Interviewer: Our starting design is a nanobody against a HicA family addiction module toxin from Cyanophyceae.

Target: MSERIRRMTAREVESILRQYGFQLISQKGSHRKWRNEDIGLQVIVPEHRGRTLPIGTLRSIFQGAQIPESEWRG

Starting binder: EVQLVESGGGVVQPGRSLRLSCAASGFTLSDYLMHWVRQAPGKGLEWIGNITPHGITQYNPSLKSLVTISRDDSTNTLYLQMNSLRAEDTAIYYCARFSVLRGLLAYWGKGTLVTVSS

Modelled complex:
Amino acid sequence: MSERIRRMTAREVESILRQYGFQLISQKGSHRKWRNEDIGLQVIVPEHRGRTLPIGTLRSIFQGAQIPESEWRG
Amino acid sequence: EVQLVESGGGVVQPGRSLRLSCAASGFTLSDYLMHWVRQAPGKGLEWIGNITPHGITQYNPSLKSLVTISRDDSTNTLYLQMNSLRAEDTAIYYCARFSVLRGLLAYWGKGTLVTVSS
């Protein structure tokens, strides 16, 4: 079975970000900004009305959050 | 094979301190989000805190003043320091590795029992 990053909703991604020390700091429309003050990083999570995010979007978020590729790249 | 082995539990008197260890094998500990979780007799799981690959710690607000999580990358070992122990801290203590792919704590140790009793 291929170990690829699974499709996730915005809420699932945000739960992961929170566990990695990011906090929601603002929202503009369907876009929520998450920031980790301890490492000076921020990422934008788009809301897709409860649908899963495109895989490319998920990769971009996790890369911007500097979550090690071994965690999410299967 | 991923393995997590907790140790350092035992019977301690109230008010004392205790440090638990979690020896990790089959992976580099500092590459992963690691958690400590406990389960008191007859209760559900209670999250204690975590440590990120960058070394940032986060804690359950109700426990924040009583616990400290650290790790030693040279020995691939995770630690939980607990202070001012109370009877309600009696529990099985687990270390666990988060899996981004599964979105949950996918790998757990067998736990180590801490009994706080006078």
């Amino acid at each position: 079975m291929s170990e690829r990053i699974r499709r996730m909703t915005a809420r699932e991604v945000e739960s992961i970000l929170r566990q990695y020390g990011f906090q929601l700091i603002s929202q503009k429309g369907s876009h929520r900004k998450w920031r980790n003050e301890d490492i000076g990083l921020q990422v934008i999570v788009p809301e897709h009305r409860g649908r899963t995010l495109p895989i490319g979007t998920l990769r971009s978020i996790f890369q911007g959050a500097q979550i090690p590729e071994s965690e999410w790249r299967g | 094979e991923v393995q997590l082995v907790e140790s350092g539990g035992g019977v301690v008197q109230p008010g004392r301190s205790l440090r638990l260890s979690c020896a990790a094998s089959g992976f580099t500990l500092s590459d992963y989000l690691m958690h400590w979780v406990r389960q008191a007799p007859g209760k559900g799981l209670e999250w204690i805190g975590n440590i990120t690959p960058h070394g940032i710690t986060q804690y359950n607000p109700s426990l924040k003043s009583l616990v400290t999580i650290s790790r030693d990358d040279s020995t691939n070992t995770l630690y939980l320091q607990m202070n001012s122990l109370r009877a309600e801290d009696t529990a099985i203590y687990y270390c666990a590795r988060f899996s981004v792919l599964r979105g949950l704590l996918a790998y757990w140790g067998k736990g180590t029992l801490v009994t706080v009793s006078s």

How does it sit?

Designer: Every structure and outcome here is a computed view of the interface, with no lab measurement behind it. Numbering runs sequentially along each chain, without an antibody scheme.

All three binder loops converge on target Gln19 and Tyr20. In CDR1, Leu33 rests on both, His35 hydrogen-bonds to Gln19, and Tyr32 meets target Glu71. In CDR2, Thr52 and Pro53 cover Tyr20, while Asn50 and Gln58 bond to the Gln19 backbone. In CDR3, Phe98 and Val100 lie against target Ile16 and Tyr20, and Leu101 reaches target Trp72.

Interviewer: Say we engineer G103L into the binder. Gain, loss, or no real change?

Designer: A predicted gain. Gly103 in CDR3 only grazes target Arg6, whereas leucine lies against Arg6, Glu12 and Ile16. The added nonpolar surface probably outweighs binder Phe98 losing touch with target Tyr20. This becomes the best design so far, the baseline for what follows.

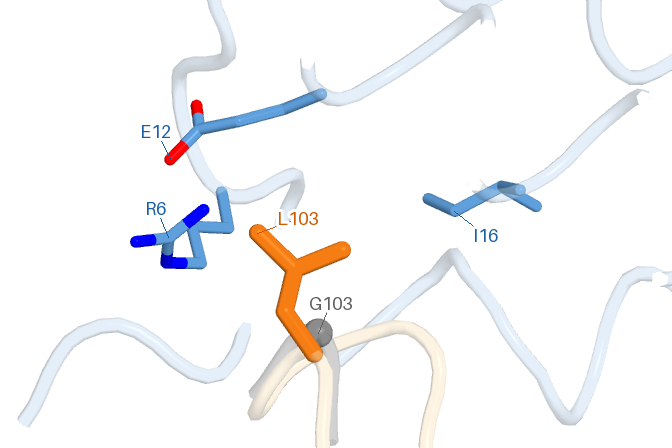
G103L beside target Arg6, Glu12 and Ile16, with the old side chain gray, the new one orange and target residues blue. In every panel, a dashed line is a polar contact in that particular model; some don't hold up in repeat predictions, and the text doesn't count them.

Interviewer: Should I prioritize Y32N/H35L when choosing binders to make?

Designer: No, predicted binding falls sharply. Binder Tyr32 leans on target Glu71 and His35 bonds to target Gln19, but the variant cannot be placed reliably. Leucine cannot supply that hydrogen bond, though either mutation could be responsible.

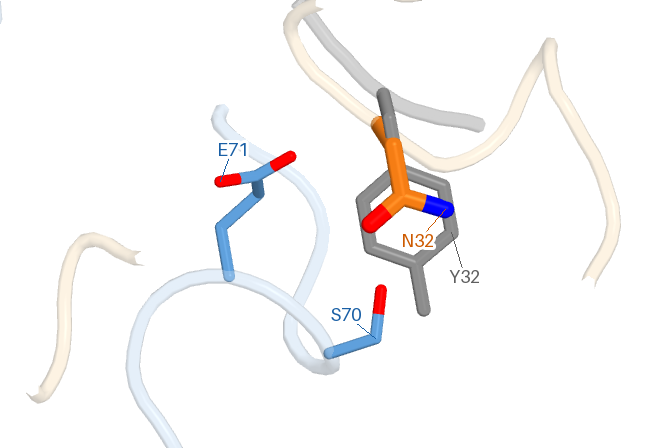
Y32N beside target Ser70 and Glu71.

Interviewer: If F98A were the only difference from the best design so far, would binding stay the same?

Designer: No, it is expected to drop steeply. Binder Phe98 spans target Ile16 and Gln19, and with alanine no dependable pose emerges. Removing the ring probably leaves a hollow at the centre of the interface.

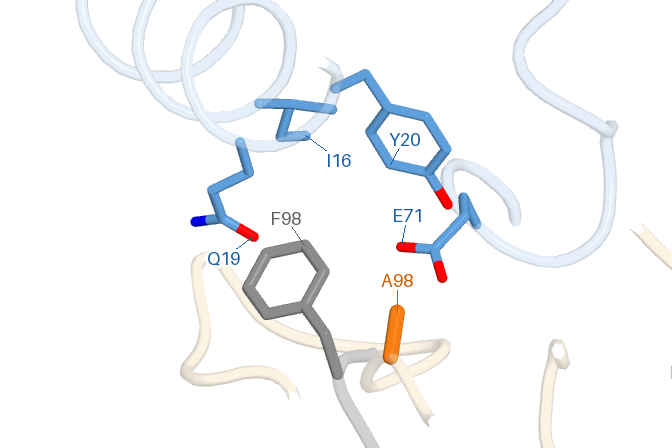
F98A near target Ile16, Gln19 and Tyr20.

Interviewer: What happens to binding with I56D/V100K?

Designer: It likely goes far down. Binder Ile56 touches target Asp38 and Ile39, and Val100 nestles among target Ile16, Tyr20, Glu71 and Trp72. The variant's placement is uncertain. Aspartate may repel Asp38, and lysine may bury a charge in a mostly greasy pocket, but this step cannot separate the two.

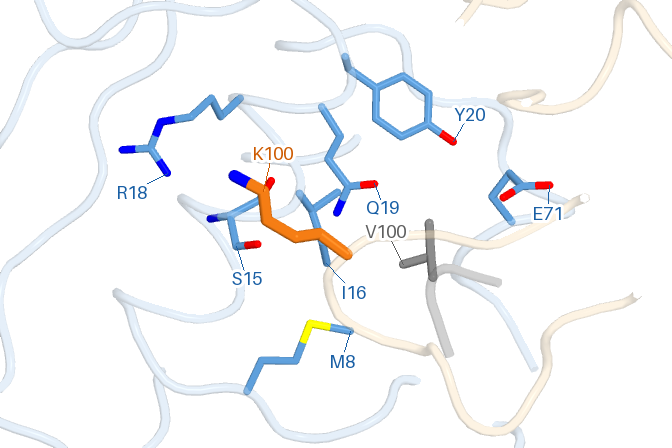
V100K laid onto the earlier pose, near target Ile16, Tyr20 and Glu71.

Interviewer: Does H54D compromise recognition of the target?

Designer: Yes, severely, in the prediction. His54 in CDR2 contacts target Ile39 and hydrogen-bonds to Gln66, while the aspartate variant finds no convincing fit. A negative charge may be unwelcome beside nonpolar Ile39 and its acidic neighbour Asp38.

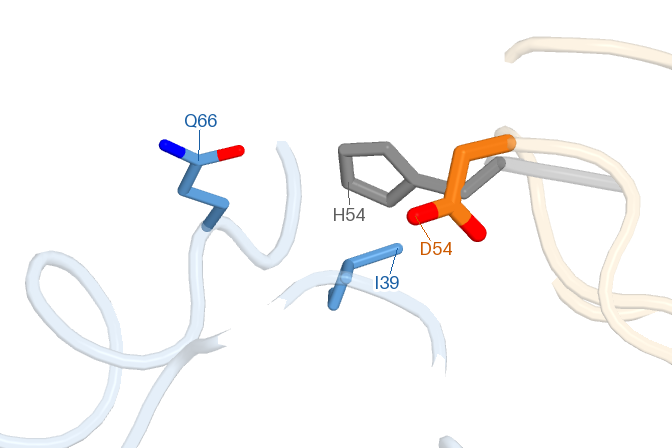
H54D laid onto the earlier pose, beside target Ile39 and Gln66.

Interviewer: Does binding get worse or better with F98I/L101A?

Designer: Much worse, the prediction suggests. In CDR3, Phe98 covers target Ile16 and Gln19, and Leu101 meets target Trp72 and Gly74. Shrinking both leaves no trustworthy pose, plausibly because too much hydrophobic surface goes. Each mutation's share is unknown.

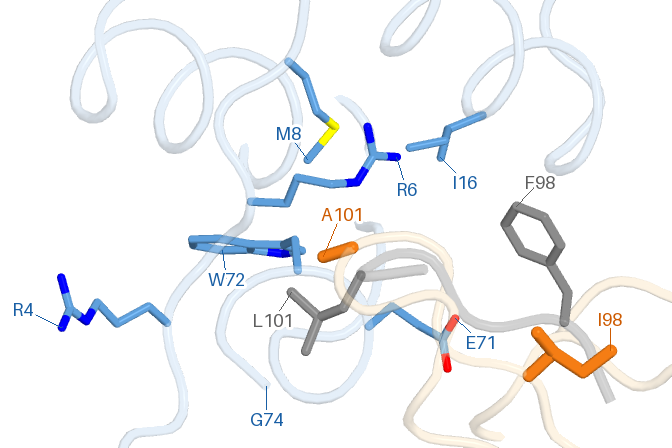
F98I/L101A near target Ile16, Trp72 and Gly74.

Interviewer: Suppose we introduce I56Q. Gain, loss, or no real change?

Designer: A gain in modelled binding. Binder Ile56 simply rests against target Asp38 and Ile39. Glutamine stays against Asp38 and hydrogen-bonds to both it and Asn36, so a neutral amide seems to suit this polar edge. The mutation is carried forward with G103L.

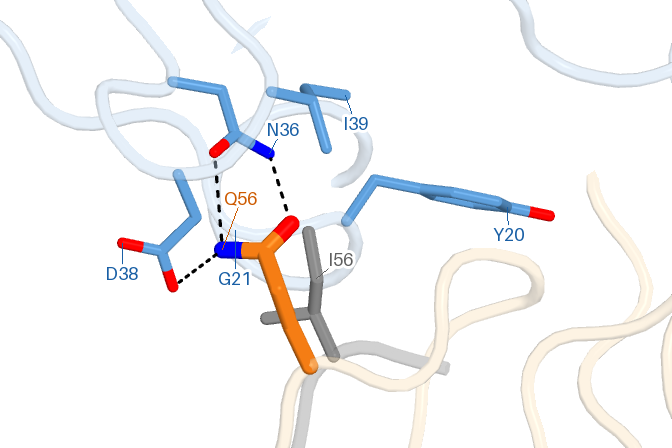
I56Q beside target Asn36, Asp38 and Ile39.

Interviewer: Does F98S deserve priority?

Designer: No, expected binding falls a long way. Small, polar serine replaces the binder's ring over target Ile16 and Gln19, and the complex has no settled arrangement. Together with the alanine result, this suggests the position needs hydrophobic bulk.

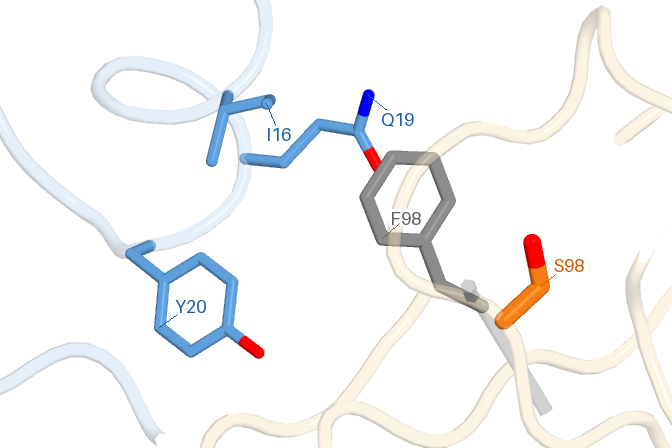
F98S beside target Ile16, Gln19 and Tyr20.

Interviewer: With H54L as the only change, would binding remain the same?

Designer: Yes, it is predicted to stay about level. Binder His54 now just rests on target Ile39, and leucine only brushes Ile39 and Gln66. The histidine contact apparently adds little, but without a gain the mutation is set aside.

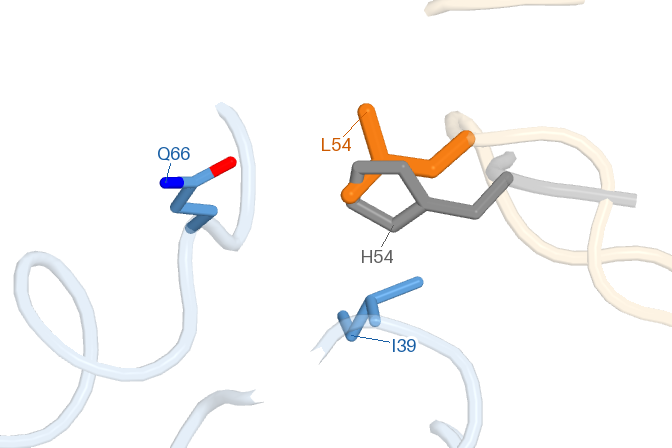
H54L beside target Ile39 and Gln66.

Interviewer: What happens in the Y32W/L33Y variant?

Designer: Predicted binding drops heavily. Binder Tyr32 meets target Glu71, and Leu33 fits against target Gln19 and Tyr20. Enlarging both may crowd CDR1 against the target, though there is no reliable pose to confirm that.

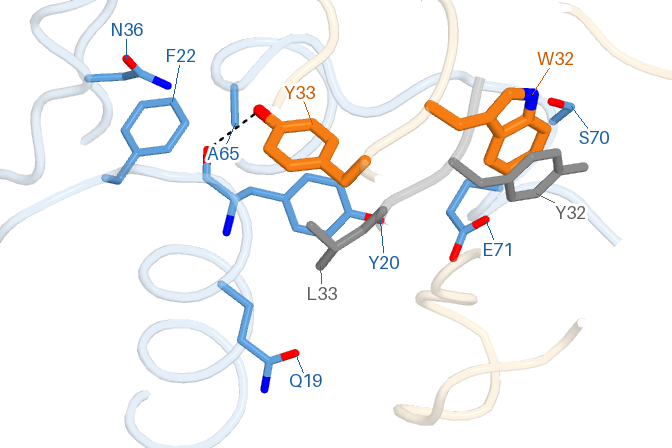
Y32W/L33Y near target Gln19, Tyr20 and Glu71.

Interviewer: Does S99K/L103S compromise recognition?

Designer: Yes, modelled recognition suffers greatly. Binder Ser99 hardly reaches target Glu71, while Leu103 covers target Arg6, Glu12 and Ile16. Lysine could in principle pair with Glu71, but the new contacts are unresolved. Losing the leucine's packing and crowding CDR3 with lysine are both possible causes.

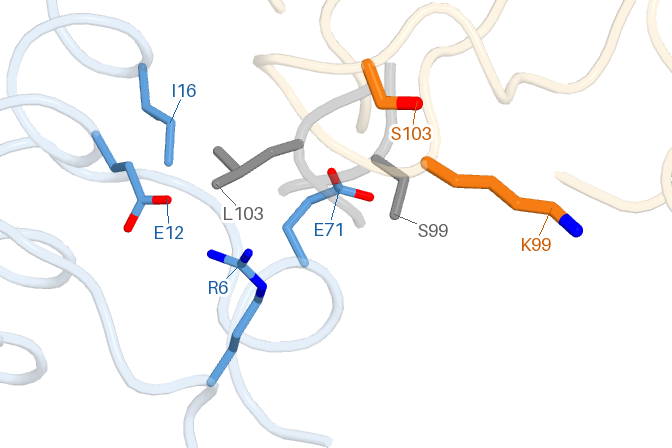
S99K/L103S laid onto the earlier pose, near target Arg6, Glu12, Ile16 and Glu71.

Interviewer: Is binding worse or better with T52W/Q58D?

Designer: Far worse, by prediction. Binder Thr52 sits on target Tyr20, and Gln58 bonds to the backbone of target Arg18 and Gln19. The variant has no clear docking position. Tryptophan may be too large, and aspartate is shorter than glutamine and lacks its hydrogen-bond donor.

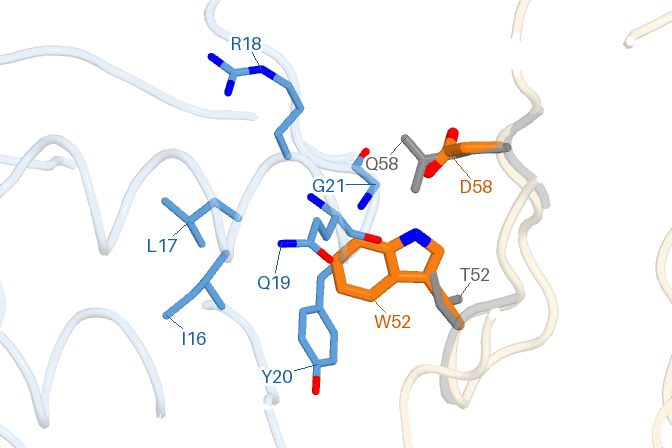
T52W/Q58D laid onto the earlier pose, near target Arg18, Gln19 and Tyr20.

Interviewer: Say we put in Y32T/T52I. Gain, loss, or neither?

Designer: A large predicted gain. Both binder positions keep their partners, Thr32 against target Glu71 and Ile52 against target Tyr20. Elsewhere, binder Asp31 now meets target Pro68, and binder Arg97 forms a salt bridge with Glu71. Isoleucine may suit the aromatic ring better, and a smaller residue at 32 may let its neighbours approach. Neither gets sole credit, and both join the best design so far.

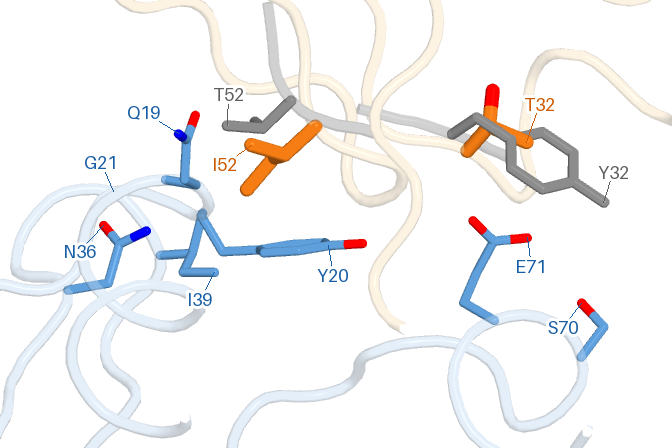
Y32T/T52I near target Tyr20 and Glu71.

Interviewer: Should I prioritize Q58T?

Designer: There is no particular reason to, as computed binding hardly changes. Threonine makes no lasting contact, so the bond from binder Gln58 to target Gln19 goes, along with those from binder His35 and Asn50. The contacts don't explain why that costs so little. Gln58 stays.

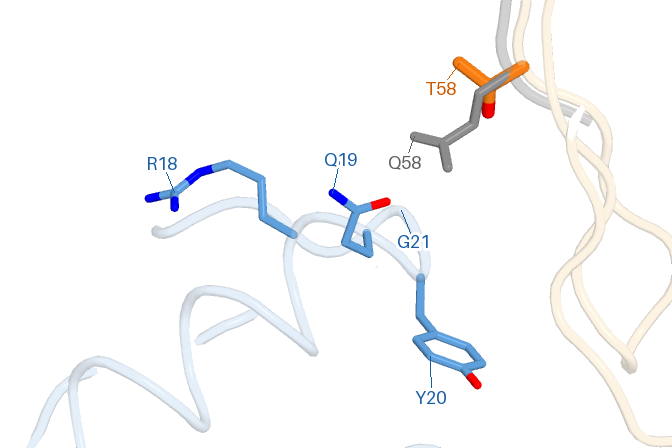
Q58T beside target Arg18 and Gln19.

Interviewer: If H54Y were the only difference, would binding hold steady?

Designer: No, it is expected to decrease. Binder His54 touches target Ile39, and tyrosine touches both Ile39 and Gln66. Those contacts don't account for the loss, and they show that reaching more residues need not help.

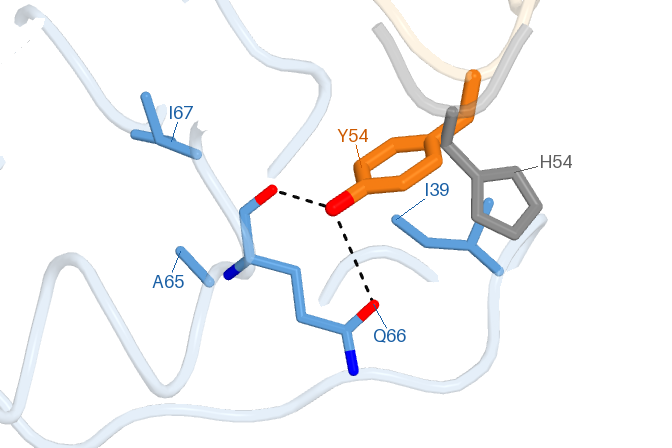
H54Y beside target Ile39 and Gln66.

Interviewer: What does I52V/P53E do to binding?

Designer: It is predicted to fall steeply. Binder Ile52 and Pro53 both lie on target Tyr20, with the proline also meeting target Pro68. The variant cannot be positioned with any certainty. Valine trims the nonpolar surface, while glutamate brings a charge to it and may loosen the loop.

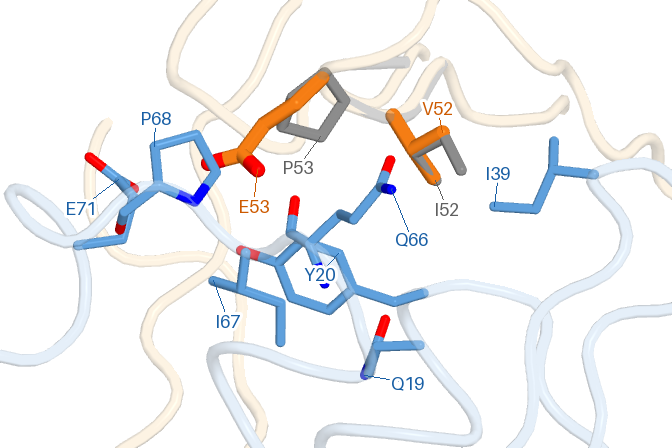
I52V/P53E laid onto the earlier pose, near target Tyr20 and Pro68.

Interviewer: Does H54L/V100I compromise recognition?

Designer: No, predicted recognition improves. Binder Ile100 keeps valine's contacts with target Ile16, Tyr20, Glu71 and Trp72, and adds Ile67. Binder position 54 trades target Ile39 for Gln66, and Leu103 regains a contact with target Arg6. Since H54L alone is neutral on an earlier design, fuller packing at 100 is the likelier cause, though this step doesn't isolate it. Both are kept.

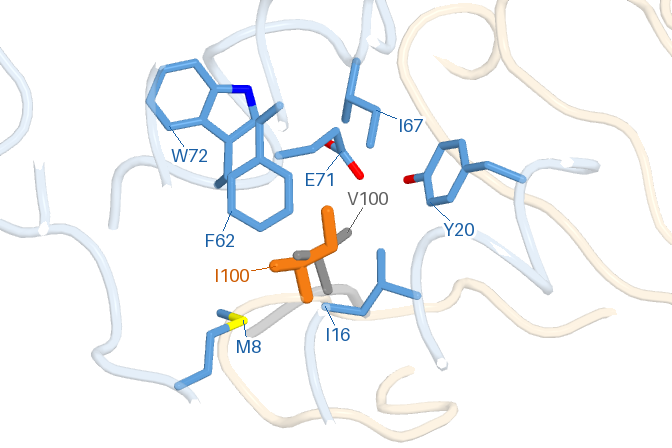
V100I among target Ile16, Tyr20, Ile67 and Trp72.

Interviewer: Does binding get worse or better with T32S/I52F?

Designer: Much worse, as modelled. Binder Ser32 hydrogen-bonds to target Glu71 where threonine only rests, and Phe52 extends from target Tyr20 to Gly21. Binder Asp31 gains a bond to target Ser70, and Leu101 touches target Ile5. But binder Asn50 loses its bond to the target's Gln19 backbone, and Gln56 loses those to target Asn36 and Asp38. The larger ring may displace CDR2, although serine could contribute. The pair is dropped.

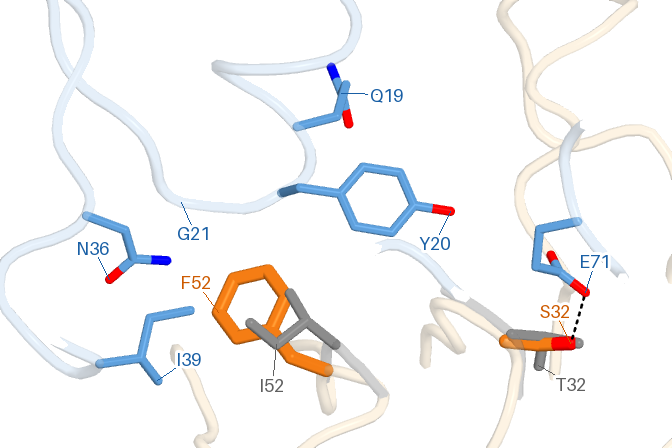
T32S/I52F near target Tyr20, Gly21 and Glu71.

Interviewer: Which design comes out best overall?

Designer: The one carrying Y32T/T52I/H54L/I56Q/V100I/G103L. It is predicted to bind far better than the start, with a confidently modelled interface.

Its sequence: EVQLVESGGGVVQPGRSLRLSCAASGFTLSDTLMHWVRQAPGKGLEWIGNIIPLGQTQYNPSLKSLVTISRDDSTNTLYLQMNSLRAEDTAIYYCARFSILRLLLAYWGKGTLVTVSS

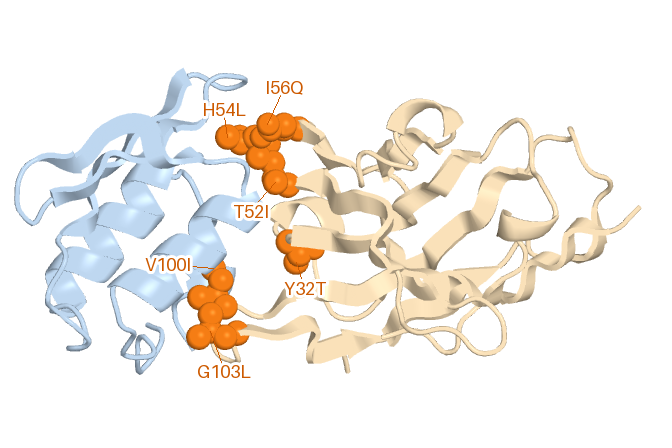
The final complex, with the target pale blue, the binder pale orange and side chains that differ from the start as orange spheres.

Interviewer: So what does this target want from a binder?

Designer: The predictions favor a closely fitted hydrophobic centre over target Ile16, Tyr20 and Trp72. On the binder, that means an aromatic Phe98, aliphatic Ile100, Leu101 and Leu103, and Leu33, Ile52 and Pro53 around Tyr20. At the rim they favor polar partners: binder Gln56 for target Asn36 and Asp38, and binder Arg97, alongside a compact Thr32, for target Glu71. Binder position 58 tolerates threonine, and 54 accepts histidine or leucine.

They argue against shrinking Phe98 or putting aspartate or tyrosine at 54. Less firmly, because those mutations come in pairs, they also discourage aromatic rings at 33 or 52 and charges at 53 or 100.